# Substitutions in a nanobody designed against UPF0102 protein EBY57_06105

The target was UPF0102 protein EBY57_06105 from Actinomycetota, possibly a single domain of it.

Target sequence: MADSYRRGVLAERRVALNYQRCGFVVLERNWRCRAGELDLIVARDSTLVIVEVKWRRSAHFGGPAAAVTETKQSRMRAATAIWLAEHPEWSQRDDVAMRFDVAAVTGGEINILESAF

Starting nanobody, numbered sequentially like the target: QVQLQESGGGLVQPGGSLRLSCAASGTFIRLLILGWYRQAPGKERELVASIADEDITNYAESVEGRFTISRDNVKNTLYLQMNSLKPEDTAMYYCRDLFRGSWGQGTQVTVSS

The two are predicted to dock like this:
């Protein structure tokens, strides 16, 4: 448990750095509300990205790590709605677009599936 | 890709009611975060109400208790029931897909005697 938790934290940190290298700013890490948890929220210009980070010990169990269950997708959409209600600086802008990305971390590699759902 | 079309606006007296509709096409509305925005003359556009999965709803403080957002997933239509209307509710009302940023064309609501 502690080792898996620590690896999950490191994976999320590496993903955040990956987005930062691409010009994104991290707005939230492990944000929680009554509907669930969002791993990362990042922004660049008028784009908000909610990122689900999936860590796997290796690719040997792998098909794409991109799949997010319908239940998880539903919870992420609900949590995002709550976040937007709390952040009028984003929800009131008329130029903002959002997407859900999945970042699959396997070994030393990060693979981003943009607009995964 | 998502197309949104509002209807139901009009002229109403203070204290009256209106129900706005927003017909969506191009996707299922249950998969969206949808909202109603309004823009009064000389003011910034503001989020009035939003709805998402699990029927999570949020309201601007100025309309809470008077407006109700809802949706019909079979008709693929978003609604805003507006009760106890006030002159300050006068605005162009828009529905929006908050993810892709798509907007409807707007429907005018005017509250005047």
């Amino acid at each position: 448990m502690a080792d898996s938790y620590r690896r999950g934290v490191l994976a999320e940190r590496r993903v955040a750095l990956n987005y930062q290298r691409c010009g994104f700013v991290v707005l939230e890490r492990n944000w929680r509300c009554r509907a669930g948890e969002l791993d990362l929220i990042v922004a660049r210009d008028s784009t908000l990205v909610i990122v689900e980070v999936k860590w796997r010990r290796s690719a040997h169990f792998g098909g794409p790590a991109a799949a997010v269950t319908e239940t998880k997708q539903s919870r992420m959409r609900a949590a995002t709605a709550i976040w937007l209600a709390e952040h009028p600086e984003w929800s009131q802008r008329d130029d903002v677009a959002m997407r859900f990305d999945v970042a699959a971390v396997t070994g030393g590699e990060i693979n981003i599936l943009e607009s995964a759902f | 890709q998502v197309q949104l079309q509002e209807s139901g606006g009009g002229l109403v007296q203070p204290g009256g009611s209106l129900r706005l509709s927003c017909a969506a096409s191009g996707t299922f509305i249950r998969l969206l975060i949808l909202g109603w925005y309004r823009q009064a003359p000389g003011k910034e556009r503001e989020l009035v109400a939003s709805i998402a999965d699990e029927d999570i709803t949020n309201y601007a403080e100025s309309v809470e208790g008077r407006f109700t957002i809802s949706r019909d997933n079979v008709k693929n239509t978003l609604y805003l029931q507006m009760n106890s209307l006030k002159p300050e509710d006068t605005a162009m009302y828009y529905c929006r897909d908050l993810f892709r940023g798509s907007w409807g064309q707007g429907t005018q609501v005017t509250v005047s005697s």

All structures were computed, and every effect reported here rests on an assessment of the predicted interface rather than on a measurement.

## Round 1: L31S

The starting design was the first template. Its L31, in CDR1, only grazed target R77. When L31S was introduced, predicted affinity held, and the template was unchanged. Serine made the same marginal contact, suggesting that the leucine side chain had contributed little.

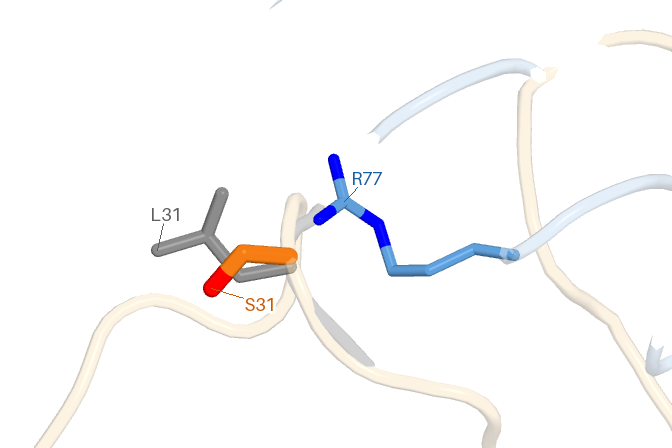
Binder L31S beside target R77, with the old side chain in gray, the new one in orange and target residues in blue. These views use one predicted model apiece and draw its polar contacts as dashes; the description keeps to bonds found in a majority of the models.

## Round 2: D53E and N58Y

In CDR2, D53 hydrogen-bonded to target S74, packed against S74 and R77, and formed a salt bridge with R77. N58 rested on target A85. D53E with N58Y gave a poorer predicted binder than the template and was dropped. E53 kept both polar interactions but lost the packing on R77, while Y58 still met A85. Either larger side chain may have fitted the helix less well.

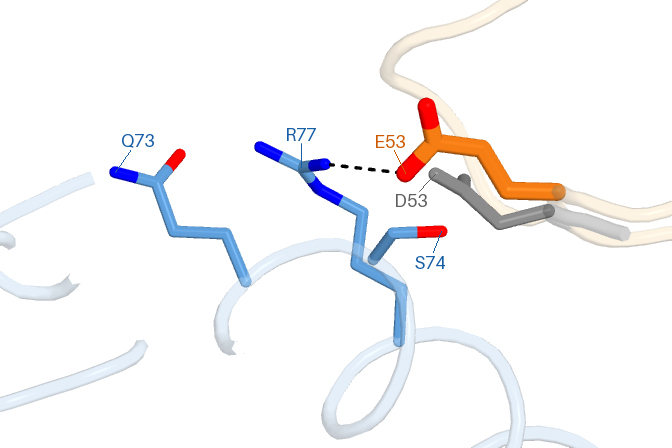
Binder D53E with target Q73, S74 and R77.

## Round 3: I56T and L98F

CDR2 residue I56 packed against target A78 and I82, and CDR3 residue L98 against target L84. Following I56T and L98F, the complex showed improved predicted binding, and this variant became the template. T56 preserved its contacts, while F98 reached target S91 and M98 as well as L84. The ring plausibly covered this largely nonpolar patch more fully, although the substitutions were not tested separately.

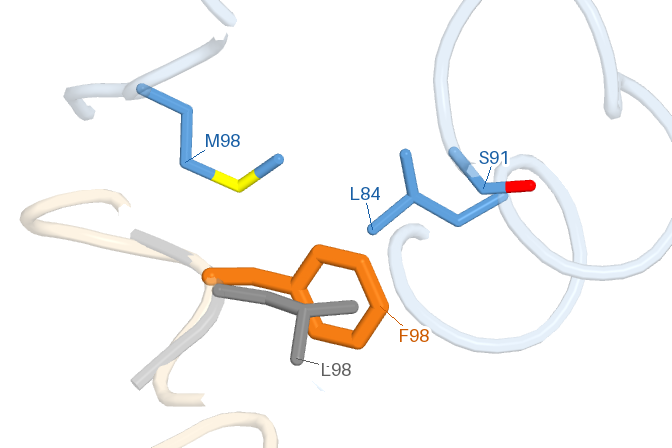
Binder L98F with target L84, S91 and M98.

## Round 4: F98H

Binder F98 lay against target L84, S91 and M98. The predicted outcome of F98H was a loss of binding, so phenylalanine stayed. Histidine retained only L84, and binder D53 lost its hydrogen bond to target S74 and its packing on S74 and R77. The smaller, more polar ring probably filled the patch poorly and let the binder shift.

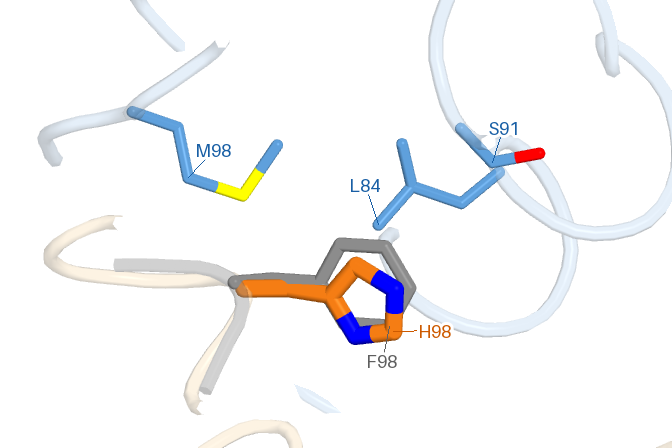
Binder F98H with target L84, S91 and M98.

## Round 5: I33L and A52Q

CDR1 residue I33 packed against target R77, T80 and A81, while CDR2 residue A52 skimmed target R77, A78 and A81. The I33L/A52Q variant was predicted to bind less strongly than the template and was discarded.

L33 now met A81 and L84, and Q52 pressed against all three of its neighbours. The backbones of binder L31 and D55 gained hydrogen bonds to target R77 and R34, respectively, but binder D53 again lost its S74 hydrogen bond and its packing. The new shapes may have displaced the binder along the helix.

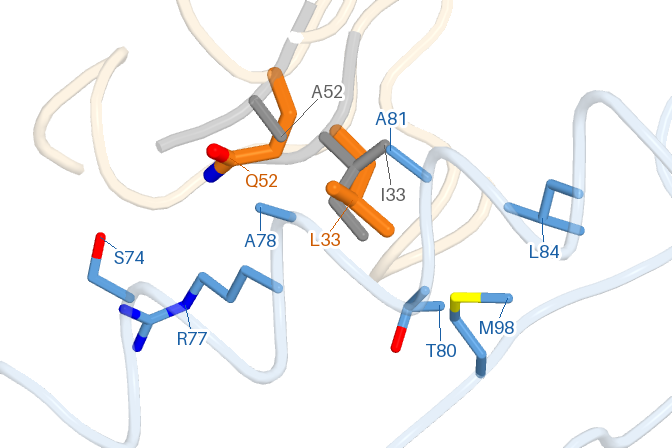
Binder I33L and A52Q with target residues including R77, A78, T80, A81 and L84.

## Round 6: I33Y and R100V

Binder I33 sat on target R77, T80 and A81, and CDR3 residue R100 brushed target A97. I33Y with R100V was predicted to compromise binding severely, and the template was retained. The variant could not be placed reliably on the target. Tyrosine may have been too bulky against the helix, though R100V could have contributed.

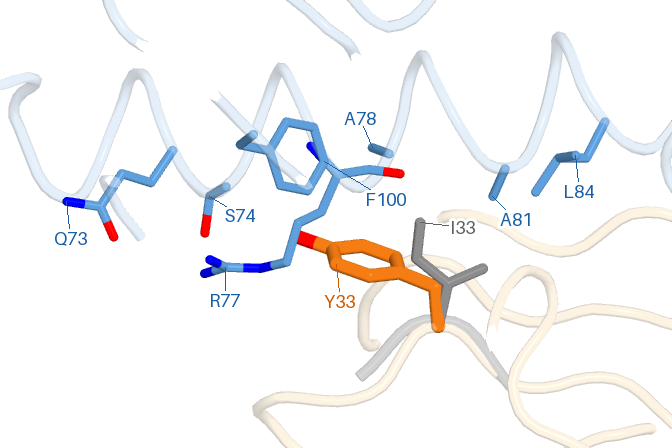
Binder I33Y, overlaid on the template's pose, with target residues including R77, A78, A81 and L84.

## Round 7: I33W, A52W and E54S

Binder I33 and A52 both faced the target helix around R77 and A81, and CDR2 residue E54 lightly touched target S74 and A78. With I33W, A52W and E54S in place, predicted affinity fell sharply, and none was kept. No dependable binding arrangement emerged. Crowding by the two tryptophans was a plausible cause.

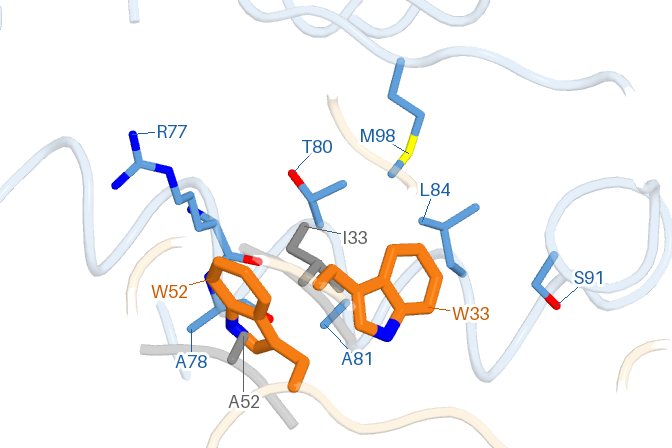
Binder I33W and A52W with target residues including R77, A78, T80 and A81.

## Round 8: E54L, F98Y and F99G

Binder E54 grazed target S74 and A78, and F98 covered target L84, S91 and M98. CDR3 residue F99 packed against target R77, M98 and F100 and shared a backbone hydrogen bond with M98. E54L, F98Y and F99G gave a binder predicted to be on par with the template, which remained in use.

L54 packed against target R75 and A78. Y98 lost S91 but added a backbone hydrogen bond to target M98, and G99 kept only its backbone bond. These gains may have offset the missing ring at position 99.

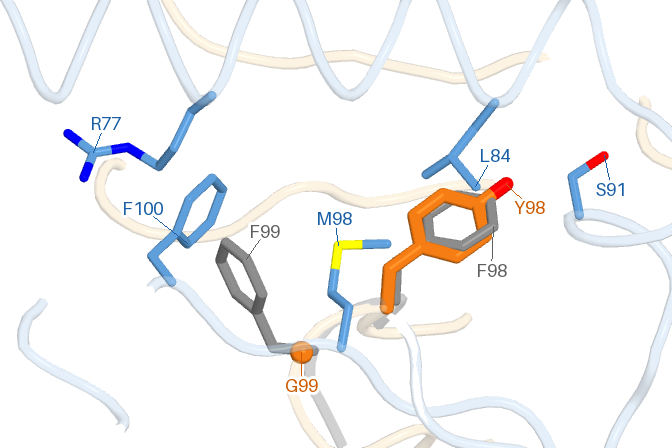
Binder F98Y and F99G with target R77, L84, S91, M98 and F100.

## Round 9: F98M and G101I

Binder F98 contacted target L84, S91 and M98, while CDR3 residue G101 scarcely reached target V96 and A97. Following F98M and G101I, modelled binding was impaired, and the pair was dropped.

I101 packed against target D95, V96 and A97, and binder F99 gained contact with target R99. However, the new methionine met only L84, and binder D53 lost the same contacts as in round 4. That resemblance suggested that the missing phenylalanine mattered more than the added packing.

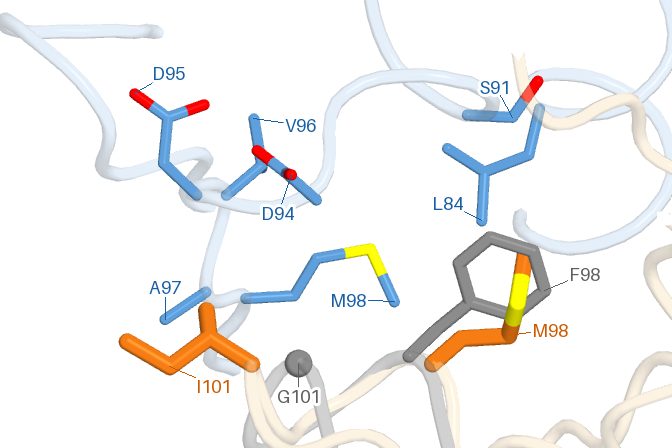
Binder F98M and G101I with target residues including L84, S91, V96, A97 and M98.

## Round 10: L31W, F98S and R100F

Binder L31 and R100 made marginal contacts with target R77 and A97, respectively, whereas F98 was seated on the patch around target L84. The predicted outcome of L31W, F98S and R100F was a large loss of binding, so the template stood. The complex could not be modelled with confidence. Removing the ring at position 98 was a likely contributor, but the two new aromatics could also have interfered.

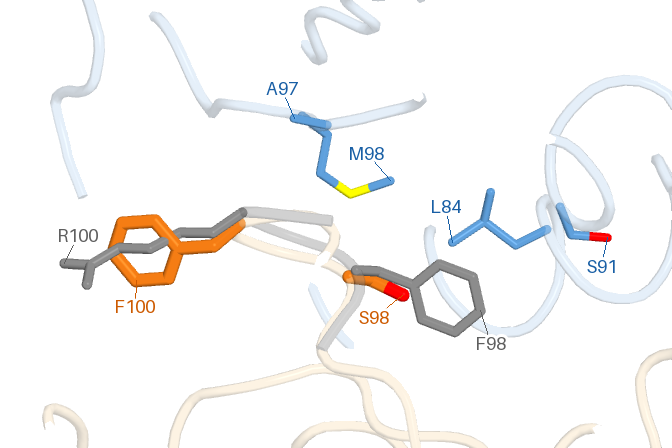
Binder F98S and R100F, overlaid on the template's pose, with target L84, S91, A97 and M98.

## Round 11: L31N, A52V and N58G

Binder L31 and A52 lightly touched the target helix near R77. N58 packed against target A85 and, in this template, hydrogen-bonded to target R34. The L31N/A52V/N58G variant was predicted to bind far less strongly than the template and was discarded. Its position on the target was uncertain. Branched valine may have crowded the helix, or glycine may have loosened CDR2.

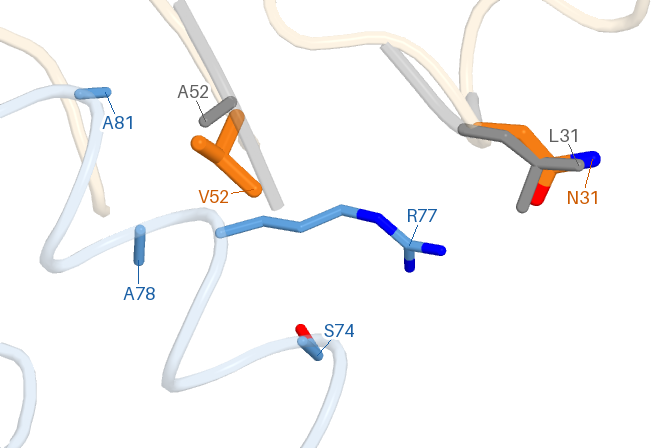
Binder A52V and L31N with target S74, R77, A78 and A81.

## Round 12: L31T and R96A

Binder L31 grazed target R77, and CDR3 residue R96 hydrogen-bonded to the backbone of target S91, R93 and V96. L31T with R96A was predicted to compromise binding and was not adopted. T31 remained peripheral, A96 made no consistent contact, and binder F98 lost its packing on S91. Arginine can donate hydrogen bonds to several carbonyls at once, so its removal was the likelier cause.

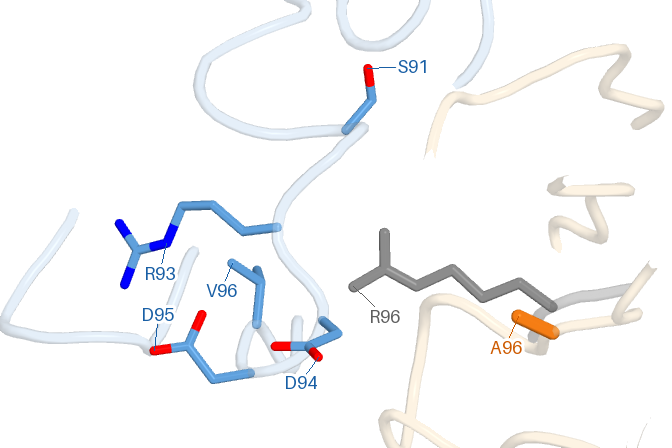
Binder R96A with target S91, R93, D94, D95 and V96.

## Round 13: E54L, N58S and R100S

Binder E54 skimmed target S74 and A78, N58 engaged target R34 and A85, and R100 brushed target A97. When E54L, N58S and R100S were introduced, predicted affinity rose, and the variant became the template.

L54 packed against target S74 and R75. S58 gave up the R34 hydrogen bond and only grazed A85, while S100 stayed marginal. Leucine's added packing may have helped, but E54L had also been part of the neutral round 8, and no single substitution could be credited.

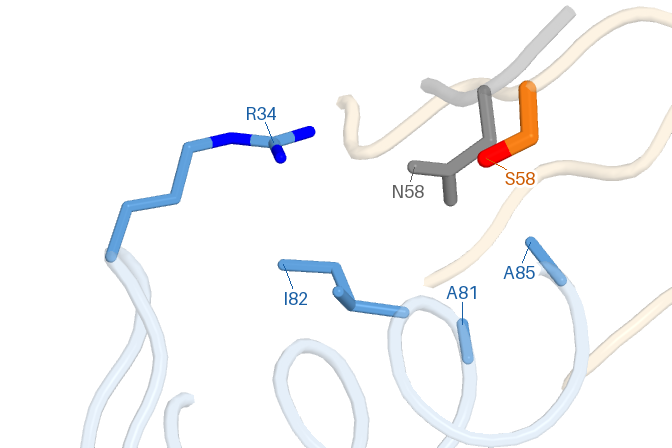
Binder N58S with target R34, A81, I82 and A85.

## Round 14: F99I

Binder F99 packed against target M98 and F100 and shared a backbone hydrogen bond with M98. F99I gave a better predicted binder than the template and replaced it. Isoleucine made the same contacts, so these did not explain the gain. Its preference for an extended backbone might have suited pairing with the target strand.

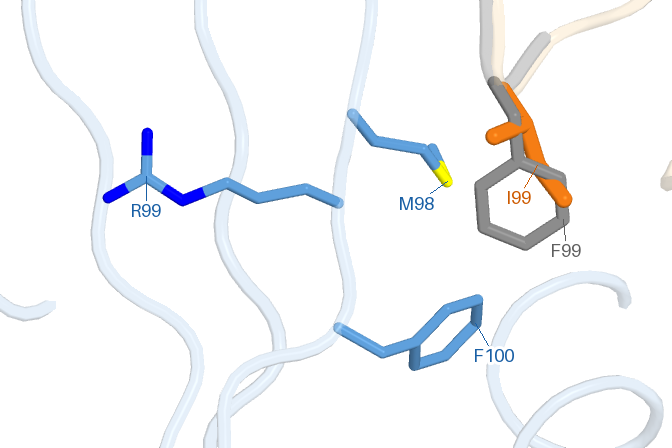
Binder F99I with target M98, R99 and F100.

## Round 15: T56F and R96N

Binder T56 rested on target A78 and I82, and R96 bonded to the backbone of target S91, R93 and V96. Following T56F and R96N, predicted binding was impaired, and the template was retained. F56 additionally reached target R34 and A35, and binder F98 gained packing on target M98, but N96 had no stable contact. Asparagine was probably too short to replace arginine, a loss the extra packing apparently could not offset.

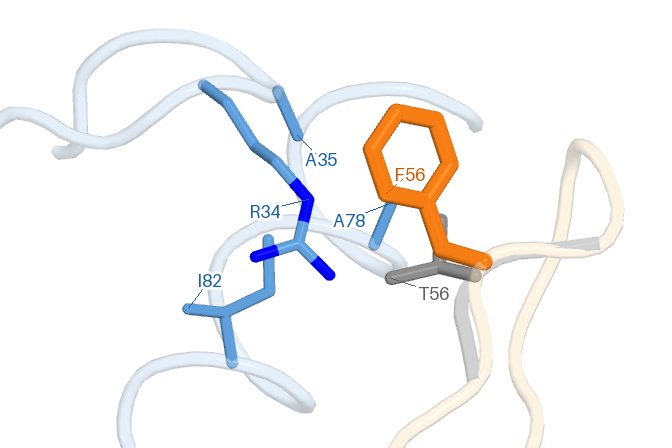
Binder T56F with target R34, A35, A78 and I82.

## Round 16: D53S and T56V

Binder D53 hydrogen-bonded to target S74, formed a salt bridge with target R77 and packed against both. T56 lay on target A78 and I82. The predicted outcome of D53S with T56V was no real change in binding, so the template stood.

S53 kept only the packing on S74, and V56 matched threonine's contacts. The backbone of binder L31 gained a hydrogen bond to target R77, and binder R30 no longer lay near that like charge. These adjustments may have compensated for the lost salt bridge.

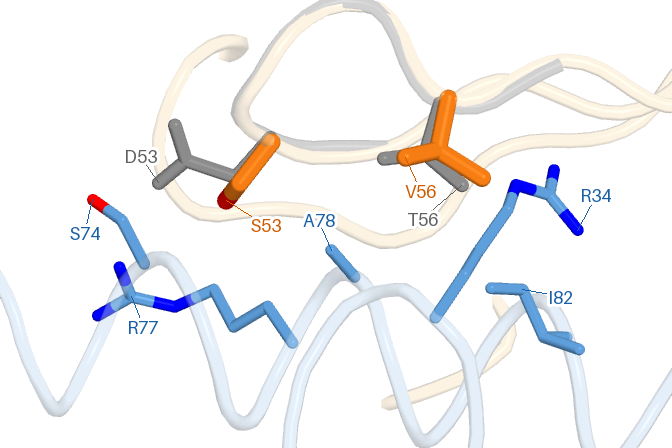
Binder D53S and T56V with target R34, S74, R77, A78 and I82.

## Round 17: S58T, R96K and I99T

Binder S58 grazed target A85, and R96 bonded to the backbone of target S91, R93 and V96. I99 paired with the backbone of target M98 and packed against M98 and F100. The S58T/R96K/I99T variant was predicted to bind less strongly than the template and was dropped.

T58 packed against A85, but K96 lost the bond to S91, and T99 kept only its backbone bond. Lysine's narrower hydrogen-bonding reach and threonine's smaller nonpolar surface at position 99 could each have contributed.

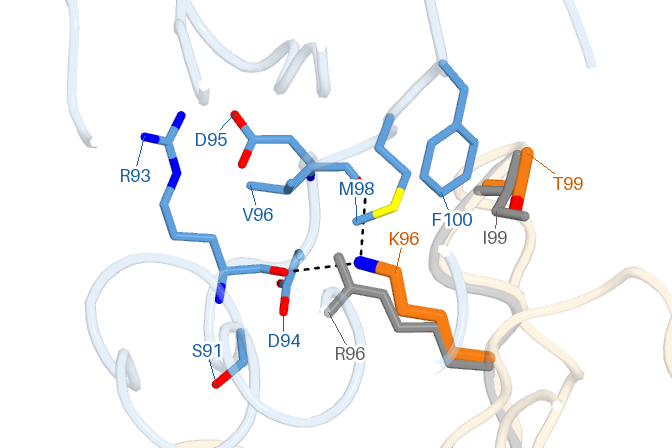
Binder R96K and I99T with target residues including S91, R93, V96, M98 and F100.

## Final design and target preferences

The best design came from round 14 and carried E54L, I56T, N58S, L98F, F99I and R100S. It was predicted to bind far better than the starting nanobody, with a confidently modelled interface.

Final sequence: QVQLQESGGGLVQPGGSLRLSCAASGTFIRLLILGWYRQAPGKERELVASIADLDTTSYAESVEGRFTISRDNVKNTLYLQMNSLKPEDTAMYYCRDFISGSWGQGTQVTVSS

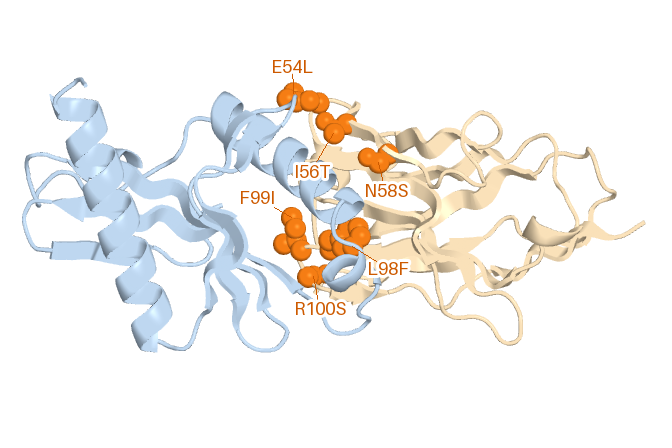
The final complex, with the target in pale blue, the binder in pale orange and side chains that differ from the start as orange spheres.

In CDR3, the predictions favored arginine at position 96 to bond with the target backbone, phenylalanine at 98 against target L84, and isoleucine at 99 against target M98 and F100. Every variant that replaced R96 fared worse, although each carried other changes. Tyrosine at 98 was tolerated in one combination. In the framework, binder Y37 and W103 hydrogen-bonded to the backbone of target S91 and D94, respectively, and binder R45 formed a salt bridge with D94. These positions were never varied.

Along the target helix, the predictions favored keeping binder I33 and a small A52, with leucine at 54 and threonine or valine at 56 for packing. Binder D53 complemented target S74 and R77, but its salt bridge appeared dispensable in one combination, and serine sufficed at the peripheral binder positions 58 and 100. The predictions argued against added bulk at 33 or 52, against histidine, methionine or serine at 98, and against trading the hydrogen bonds of R96 for packing elsewhere.